Mutating a nanobody against ribosomal protein uL11

The target was bacterial large ribosomal subunit protein uL11: MKKIKTIVKLQIAAGQANPAPPVGPALGQHGVNIMDFCKKFNEATKDKAGITPAEITVYEDRSFSFILKTPPAADLLKKAAGIEKGSGSSLQQKVGKVTRKQIEEIARIKMPDLNANDLGSACRIIEGTARQMGLEIKEN

The starting nanobody, numbered sequentially along the chain, was: DVQLQASGGGSVQAGGSLRLSCVASQNLDVFLQLGWYRQVPGSQRERVALIDGGRTEYAGSVEGRFTISRDNAKNSIYLQMNNLKPEDSAVYYCRAGLFDGYWGQGTQVTVSS

Co-folded model of the target and the binder:
């Protein structure tokens, strides 16, 4: 009865799930009640903003459950580096930069999905990812 | 914690203009997303305008009429609203941060026909 049929991963703006693509086709092909999902997702994300990944488990009886995830740290770091480029650097700058305050904000966002016990440890994880991507960490 | 104070709402005739302001308690450059949302009673909040990573985005219903901007020196986010229509009447909220971010208290905009 509760056997997993498939897992669907979607990127949905918080509070803005609706039956249009990509949500409708992604869930409809598995017989999921699309409006029920949209209603539940929008309620779960009513106070959030930005793209909120959902991992939707579809069961063979066409029921579903889902969990909310946070965006990948690399994507958040790219967004932060884009801010720094727009604030005073040419598009030809080869080394992306992020500030320590931006790393703290990313760490705060990622805390639910990181294996870290405090913000300081989470910041070190995010700094590590930034260095792996070749980003320069500058002081505020 | 971060505090946002929205202002600039009021009553205006259709076709008029308003400029909303939102002052943050800290530097805006820490936030990956800044934005304005609006809510009509009985409806969910809807996105109006965003500065997302450094790019601006607008809801289709306001594109070409509204402009979001920021002034980092004043820790302020602005929404210039031109050619206002009665359907633009709502409480407007500023927001800073992705995911679990921070909301302003809202400012009422009323557009009469």
């Amino acid at each position: 009865m509760k056997k997993i049929k498939t897992i669907v991963k979607l990127q949905i703006a918080a509070g803005q799930a609706n039956p249009a693509p990509p949500v409708g086709p992604a869930l409809g092909q598995h017989g999921v009640n699309i409006m029920d999902f949209c209603k539940k997702f929008n309620e779960a994300t009513k106070d959030k903003a930005g793209i909120t990944p959902a991992e939707i488990t579809v069961y063979e009886d066409r029921s579903f459950s889902f969990i909310l995830k946070t965006p990948p740290a690399a994507d958040l770091l790219k967004k932060a580096a884009g801010i720094e480029k727009g604030s005073g650097s040419s598009l030809q700058q080869k080394v992306g930069k992020v500030t320590r305050k931006q790393i703290e904000e990313i760490a705060r966002i990622k805390m639910p999905d990181l294996n870290a016990n405090d913000l300081g440890s989470a910041c070190r994880i995010i700094e590590g990812t930034a260095r792996q991507m070749g980003l320069e960490i500058k002081e505020n | 914690d971060v505090q946002l104070q929205a202002s600039g709402g009021g009553s205006v005739q259709a076709g008029g203009s308003l400029r909303l302001s939102c002052v943050a308690s800290q530097n805006l450059d820490v936030f990956l997303q800044l934005g304005w949302y609006r809510q009509v009673p009985g409806s969910q909040r809807e996105r109006v305008a965003l500065i997302d990573g450094g790019r601006t985005e607008y809801a289709g219903s306001v594109e070409g009429r509204f402009t979001i901007s920021r002034d980092n020196a004043k820790n302020s986010i602005y929404l210039q609203m031109n050619n206002l229509k009665p359907e633009d009447s709502a409480v407007y909220y500023c927001r800073a941060g992705l995911f679990d971010g921070y909301w302003g208290q809202g400012t009422q905009v009323t557009v009469s026909s």

All structures and shifts in binding described here came from computation, not from measurement.

The first mutant, Q33E/E57D, was inferior by the score to the starting nanobody. The binder's Gln33, in CDR1, had only grazed the target's Ala49, and Glu57, in CDR2, had no stable partner on the target. The mutant could not be placed with confidence, and such sparse contacts did not explain why.

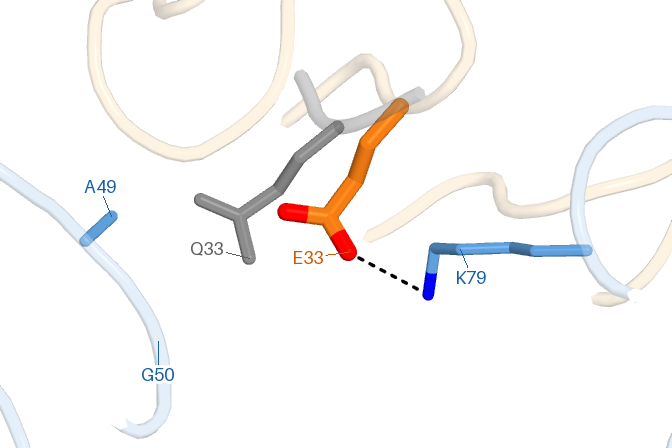
Q33E is shown with target Ala49, Gly50 and Lys79, the old side chain in gray, the new one in orange and the target's residues in blue. These views use one predicted model apiece and draw its polar contacts as dashes; the description keeps to bonds found in a majority of the models.

L32E/G97K was predicted to diminish binding greatly. Leu32, in CDR1, had rested against Leu76 and Ala80 on a target helix, while Gly97, in CDR3, had brushed the target's Ala49 and Glu105. No reliable complex emerged afterward. Burying a carboxylate against nonpolar side chains was probably costly, although the long lysine could also have contributed.

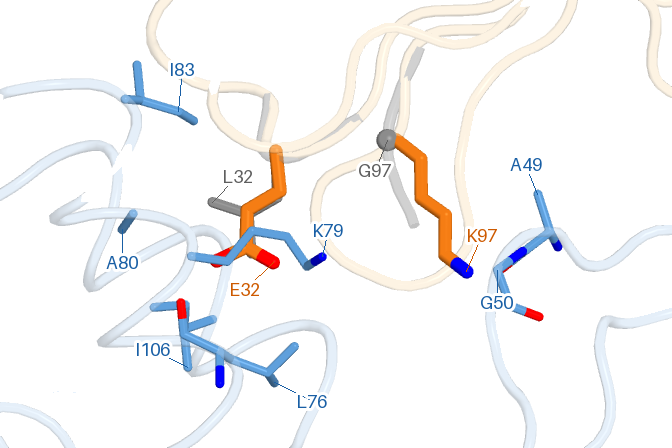
L32E/G97K is overlaid on the earlier design's pose, with target residues including Ala49, Leu76, Lys79 and Ala80.

With Y102Q, in CDR3, the modelled interaction got much weaker. The binder's Tyr102 had made only glancing contact with the target's Arg108, yet glutamine left the nanobody without a convincing placement. That light contact did not account for so large a loss.

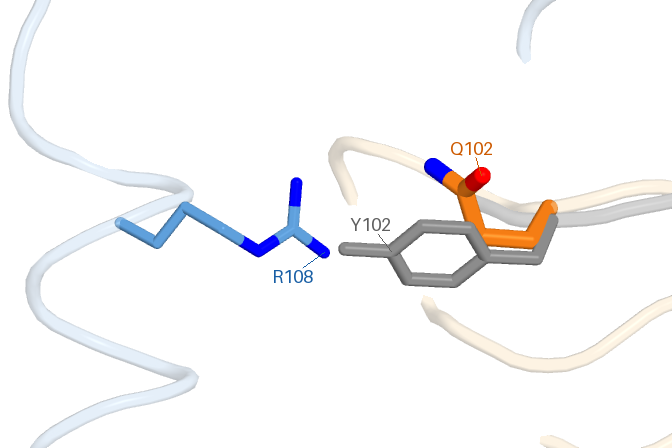
Y102Q appears beside target Arg108, superimposed on the earlier design's pose.

Next came G53E, in CDR2, which was disfavored by the calculation. Gly53 had lain just within reach of the target's Lys79, Gly82 and Ile83, and the mutant's position was uncertain. An acid near a lysine can look attractive, but glycine needs little room and permits unusual backbone angles, either of which may have mattered more.

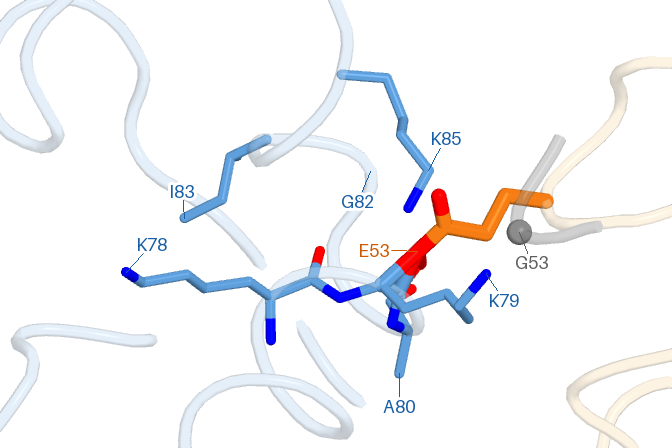
G53E is drawn among target residues including Lys79, Gly82, Ile83 and Lys85.

Predicted binding was sharply reduced by D52Q. Asp52, in CDR2, had formed a salt bridge with the target's Lys79, and with glutamine no dependable arrangement was found. An amide can still make hydrogen bonds but carries no charge, which suggested that the charge pairing helped to anchor this loop.

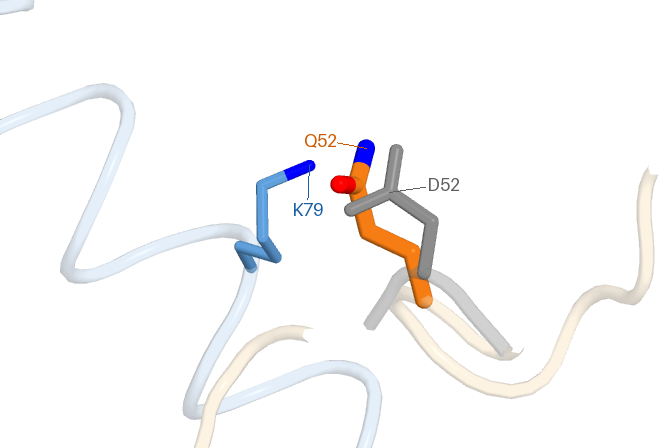
D52Q is laid onto the earlier design's pose next to target Lys79.

The mutant L32P/R95L was far inferior by the score. The binder's Leu32 had covered the target's Leu76 and Ala80, and Arg95, in CDR3, had leaned on the target's Ala49. The new contacts could not be established. Proline may have distorted CDR1, and leucine lacks arginine's reach and charge, but the two effects could not be separated.

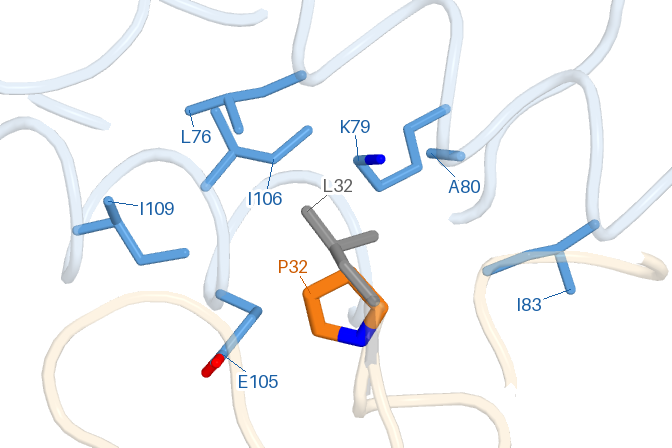
L32P is superimposed on the earlier design's pose, near target residues including Leu76, Lys79 and Ala80.

L98I, in CDR3, was predicted to boost binding. Leucine had packed against the target's Lys79; isoleucine kept that contact and also reached Gly50 and Leu76. The binder's Asp52 now nestled against Lys79 as well. The two side chains are isomers, so the gain presumably came from shape, with branching nearer the backbone fitting this surface better. The L98I mutant became the current lead.

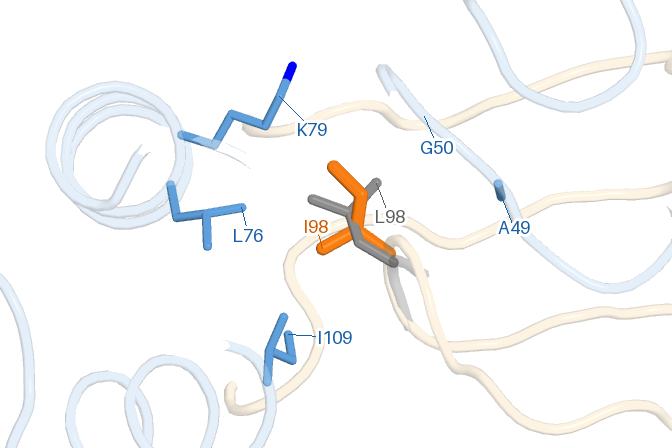
L98I is shown with target Ala49, Gly50, Leu76, Lys79 and Ile109.

Adding Q33S/G53S to the current lead made the modelled interaction far weaker. The binder's Gln33 had skimmed the target's Ala49 and Gly50, and its Gly53 had skimmed Lys79 and Ile83. The mutant had no trustworthy placement. Even a small side chain might have disturbed the CDR2 turn, though the serine at 33 could equally have been responsible.

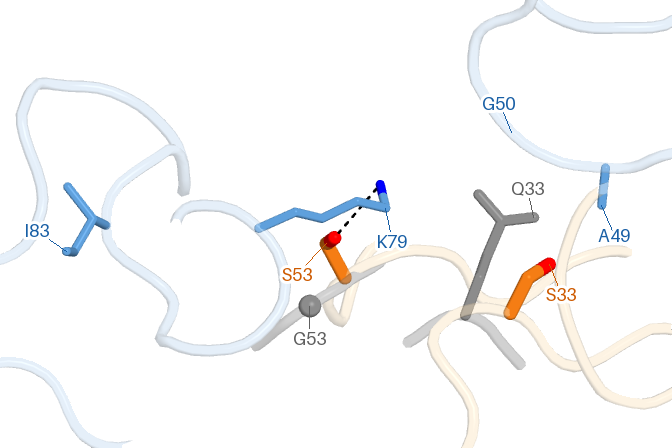
Q33S/G53S is pictured with target Ala49, Gly50, Lys79 and Ile83.

Q33V/I98V was favored by the calculation. In CDR1, Val33 kept a faint contact with the target's Ala49 but no longer reached Gly50. In CDR3, Val98 held on to the target's Leu76 and let go of Gly50 and Lys79. Elsewhere, the binder's Leu32 picked up Lys79, and two framework residues gained hydrogen bonds, Gln44 to the target's Glu43 and Arg47 to the backbone of the target's Ala14. The binder's Asp52 lost its packing against Lys79 but kept the salt bridge, and its Phe99 parted from the target's Ile109.

The smaller side chains may have let the nanobody settle differently and engage its framework, although neither valine could be credited alone. Both were carried forward in the current lead.

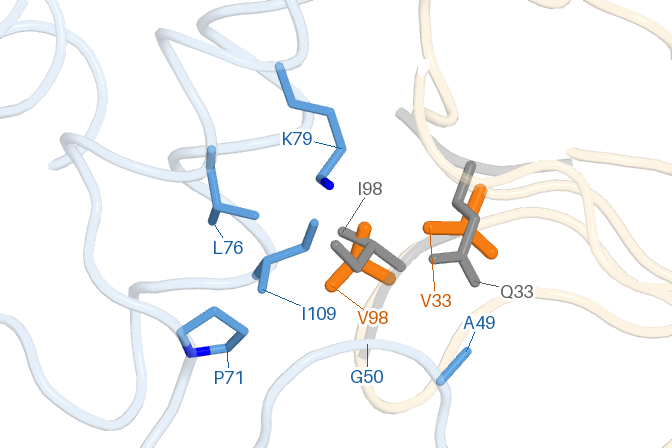
Q33V/I98V appears with target residues including Ala49, Gly50, Leu76 and Lys79.

For R95F, predicted binding was greatly reduced. In the current lead, this CDR3 arginine lay against the target's Lys48 and Ala49 and gave a hydrogen bond to the backbone of Asp47. Phenylalanine yielded no credible complex. Its rigid ring cannot donate that bond and was probably a poor match for this polar target loop.

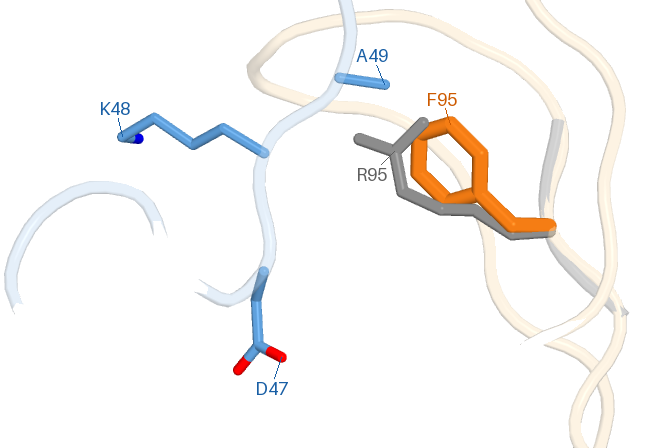
R95F is overlaid on the earlier design's pose beside target Asp47, Lys48 and Ala49.

V98L, which restored the original CDR3 residue while keeping Val33, was strongly disfavored by the calculation. Valine had sat on the target's Leu76, whereas leucine met Ile109 instead. The binder also lost the salt bridge from Arg45 to the target's Asp47, along with the packing of its Arg95 against Lys48 and its Tyr102 against Glu105. This single mutation showed that the choice at 98 mattered in itself, perhaps because a longer side chain shifted the seating of the whole nanobody.

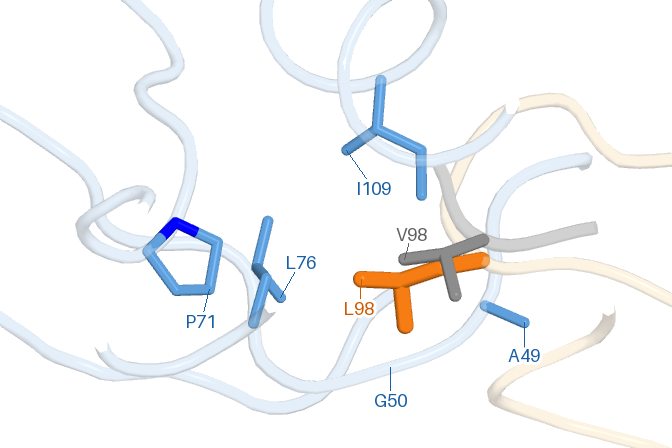
V98L is drawn with target Ala49, Gly50, Pro71, Leu76 and Ile109.

The modelled interaction got much weaker with V30Q/D52Y. Val30, in CDR1, had been resting on the target's Glu105, and Asp52, in CDR2, had been paired with Lys79. The mutant's contacts were unresolved. Given the result with D52Q, losing the negative charge was a likely cause, though tyrosine's bulk or the polar Gln30 might have added to it.

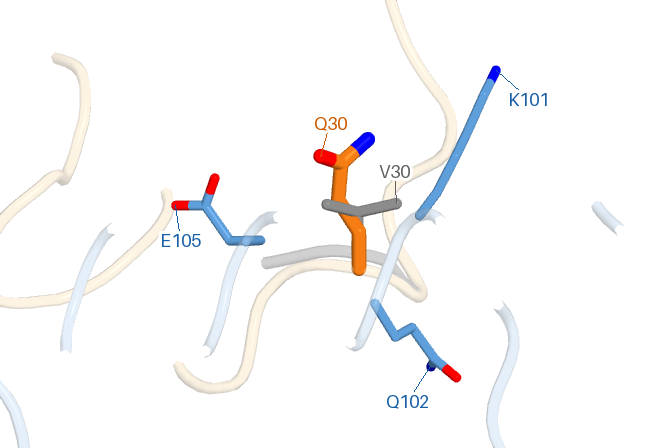
V30Q is laid onto the earlier design's pose with target Lys101, Gln102 and Glu105.

L32F, in CDR1, was inferior by the score to the current lead. Phenylalanine kept leucine's contacts with the target's Leu76, Lys79 and Ala80 and added Ile106. The binder's Phe31 and Val98 also gained contacts, with the target's Glu105 and Ile109 respectively. However, the binder's Arg47 lost its hydrogen bond to Ala14, and its Arg95 came away from Lys48. Extra packing on the target's helices seemed to come at the expense of the hold on its loops.

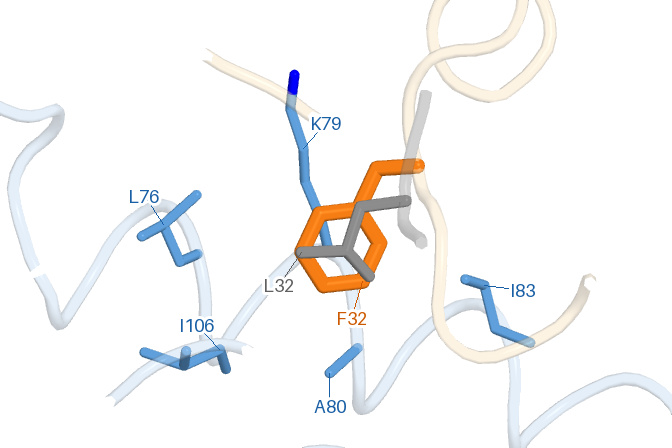
L32F is shown with target Leu76, Lys79, Ala80, Ile83 and Ile106.

F99D/D100H, in CDR3, was predicted to diminish binding severely. Phe99 had been tucked among the target's Lys48, Thr52, Lys69, Thr70 and Pro71, with a backbone-to-backbone hydrogen bond to Ala49, while the binder's Asp100 had made a salt bridge with Lys48. No well-defined complex remained. Moving the acid one position along apparently could not make up for removing both the ring and the original charge pair.

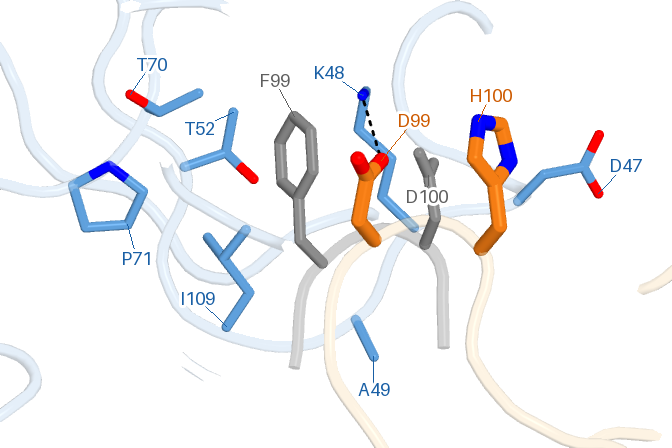
F99D/D100H is pictured with target residues including Lys48, Ala49, Thr52, Thr70 and Pro71.

The calculation heavily disfavored L32W. The binder's leucine had fitted against the target's Leu76, Lys79 and Ala80, but the tryptophan mutant could not be positioned reliably. Together with the milder loss for phenylalanine, this pointed to a limit on size at this patch of helix.

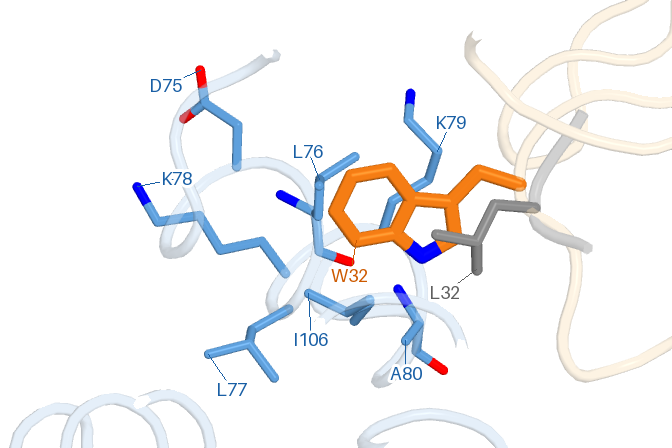
L32W is superimposed on the earlier design's pose, with target Asp75 through Ala80 and Ile106.

D29S/V98L left predicted binding much reduced. In CDR1, Ser29 preserved aspartate's backbone hydrogen bond to the target's Gln102, while the binder's Leu98 again traded the target's Leu76 for Ile109. The binder's Val30, Arg45 and Arg47 lost their respective contacts with the target's Glu105, Asp47 and Ala14. Since V98L alone had caused a large loss, it was the likelier cause here, and the effect of serine remained unclear.

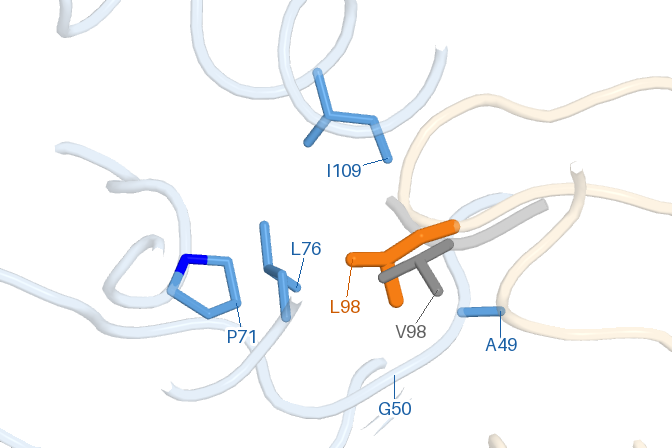
V98L appears among target residues including Pro71, Leu76 and Ile109.

G53D proved far inferior by the score. This CDR2 glycine had only just reached the target's Lys79, and aspartate gave no interpretable placement. As with glutamate, a nearby positive charge was not enough. Every mutant with a side chain here had fared worse, consistent with a need for glycine's small size or backbone freedom.

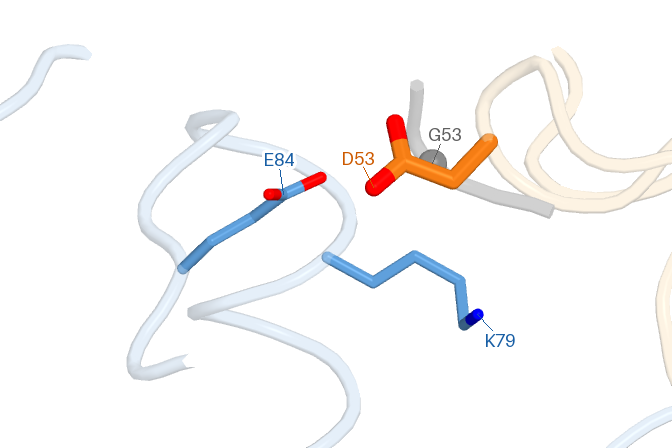
G53D is shown with target Lys79 and Glu84.

The best design overall carried Q33V/L98V relative to the starting nanobody. It was far superior to the start by the score, and its interface was predicted with moderate confidence. Its sequence was: DVQLQASGGGSVQAGGSLRLSCVASQNLDVFLVLGWYRQVPGSQRERVALIDGGRTEYAGSVEGRFTISRDNAKNSIYLQMNNLKPEDSAVYYCRAGVFDGYWGQGTQVTVSS

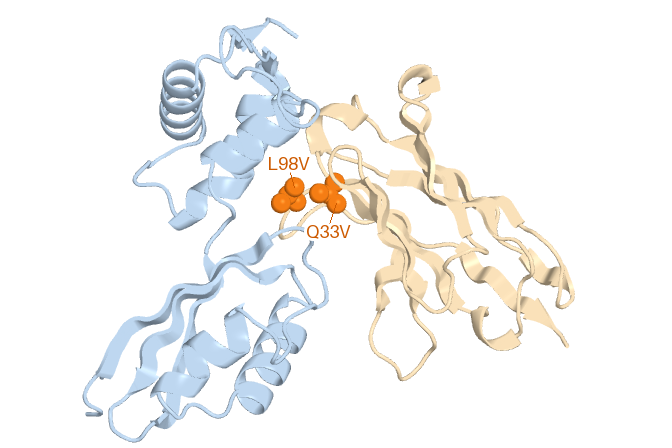
The whole final complex is shown with the target in pale blue, the binder in pale orange and the side chains that differ from the start as orange spheres.

Taken together, the predictions favored compact aliphatic side chains against the target helix bearing Leu76, Lys79 and Ala80. That meant leucine at binder position 32 and a beta-branched residue at 98, best as valine alongside Val33, with aspartate at 52 to pair with the target's Lys79. Against the target's loop from Asp47 to Ala49, they favored keeping the binder's hydrogen-bonding Arg95 and the aromatic and acidic pair Phe99 and Asp100. The polar framework residues Gln44, Arg45 and Arg47 extended the modelled interface, though they were never mutated.

The predictions also favored retaining the binder's Gly53 and Tyr102, however slight their starting contacts looked. They argued against aromatic rings at 32 or 95, leucine at 98, acids at 53 and loss of the charge at 52. For this target, the calculation appeared to prefer side chains that let the nanobody meet both helices and loops over larger ones that added contacts in just one region.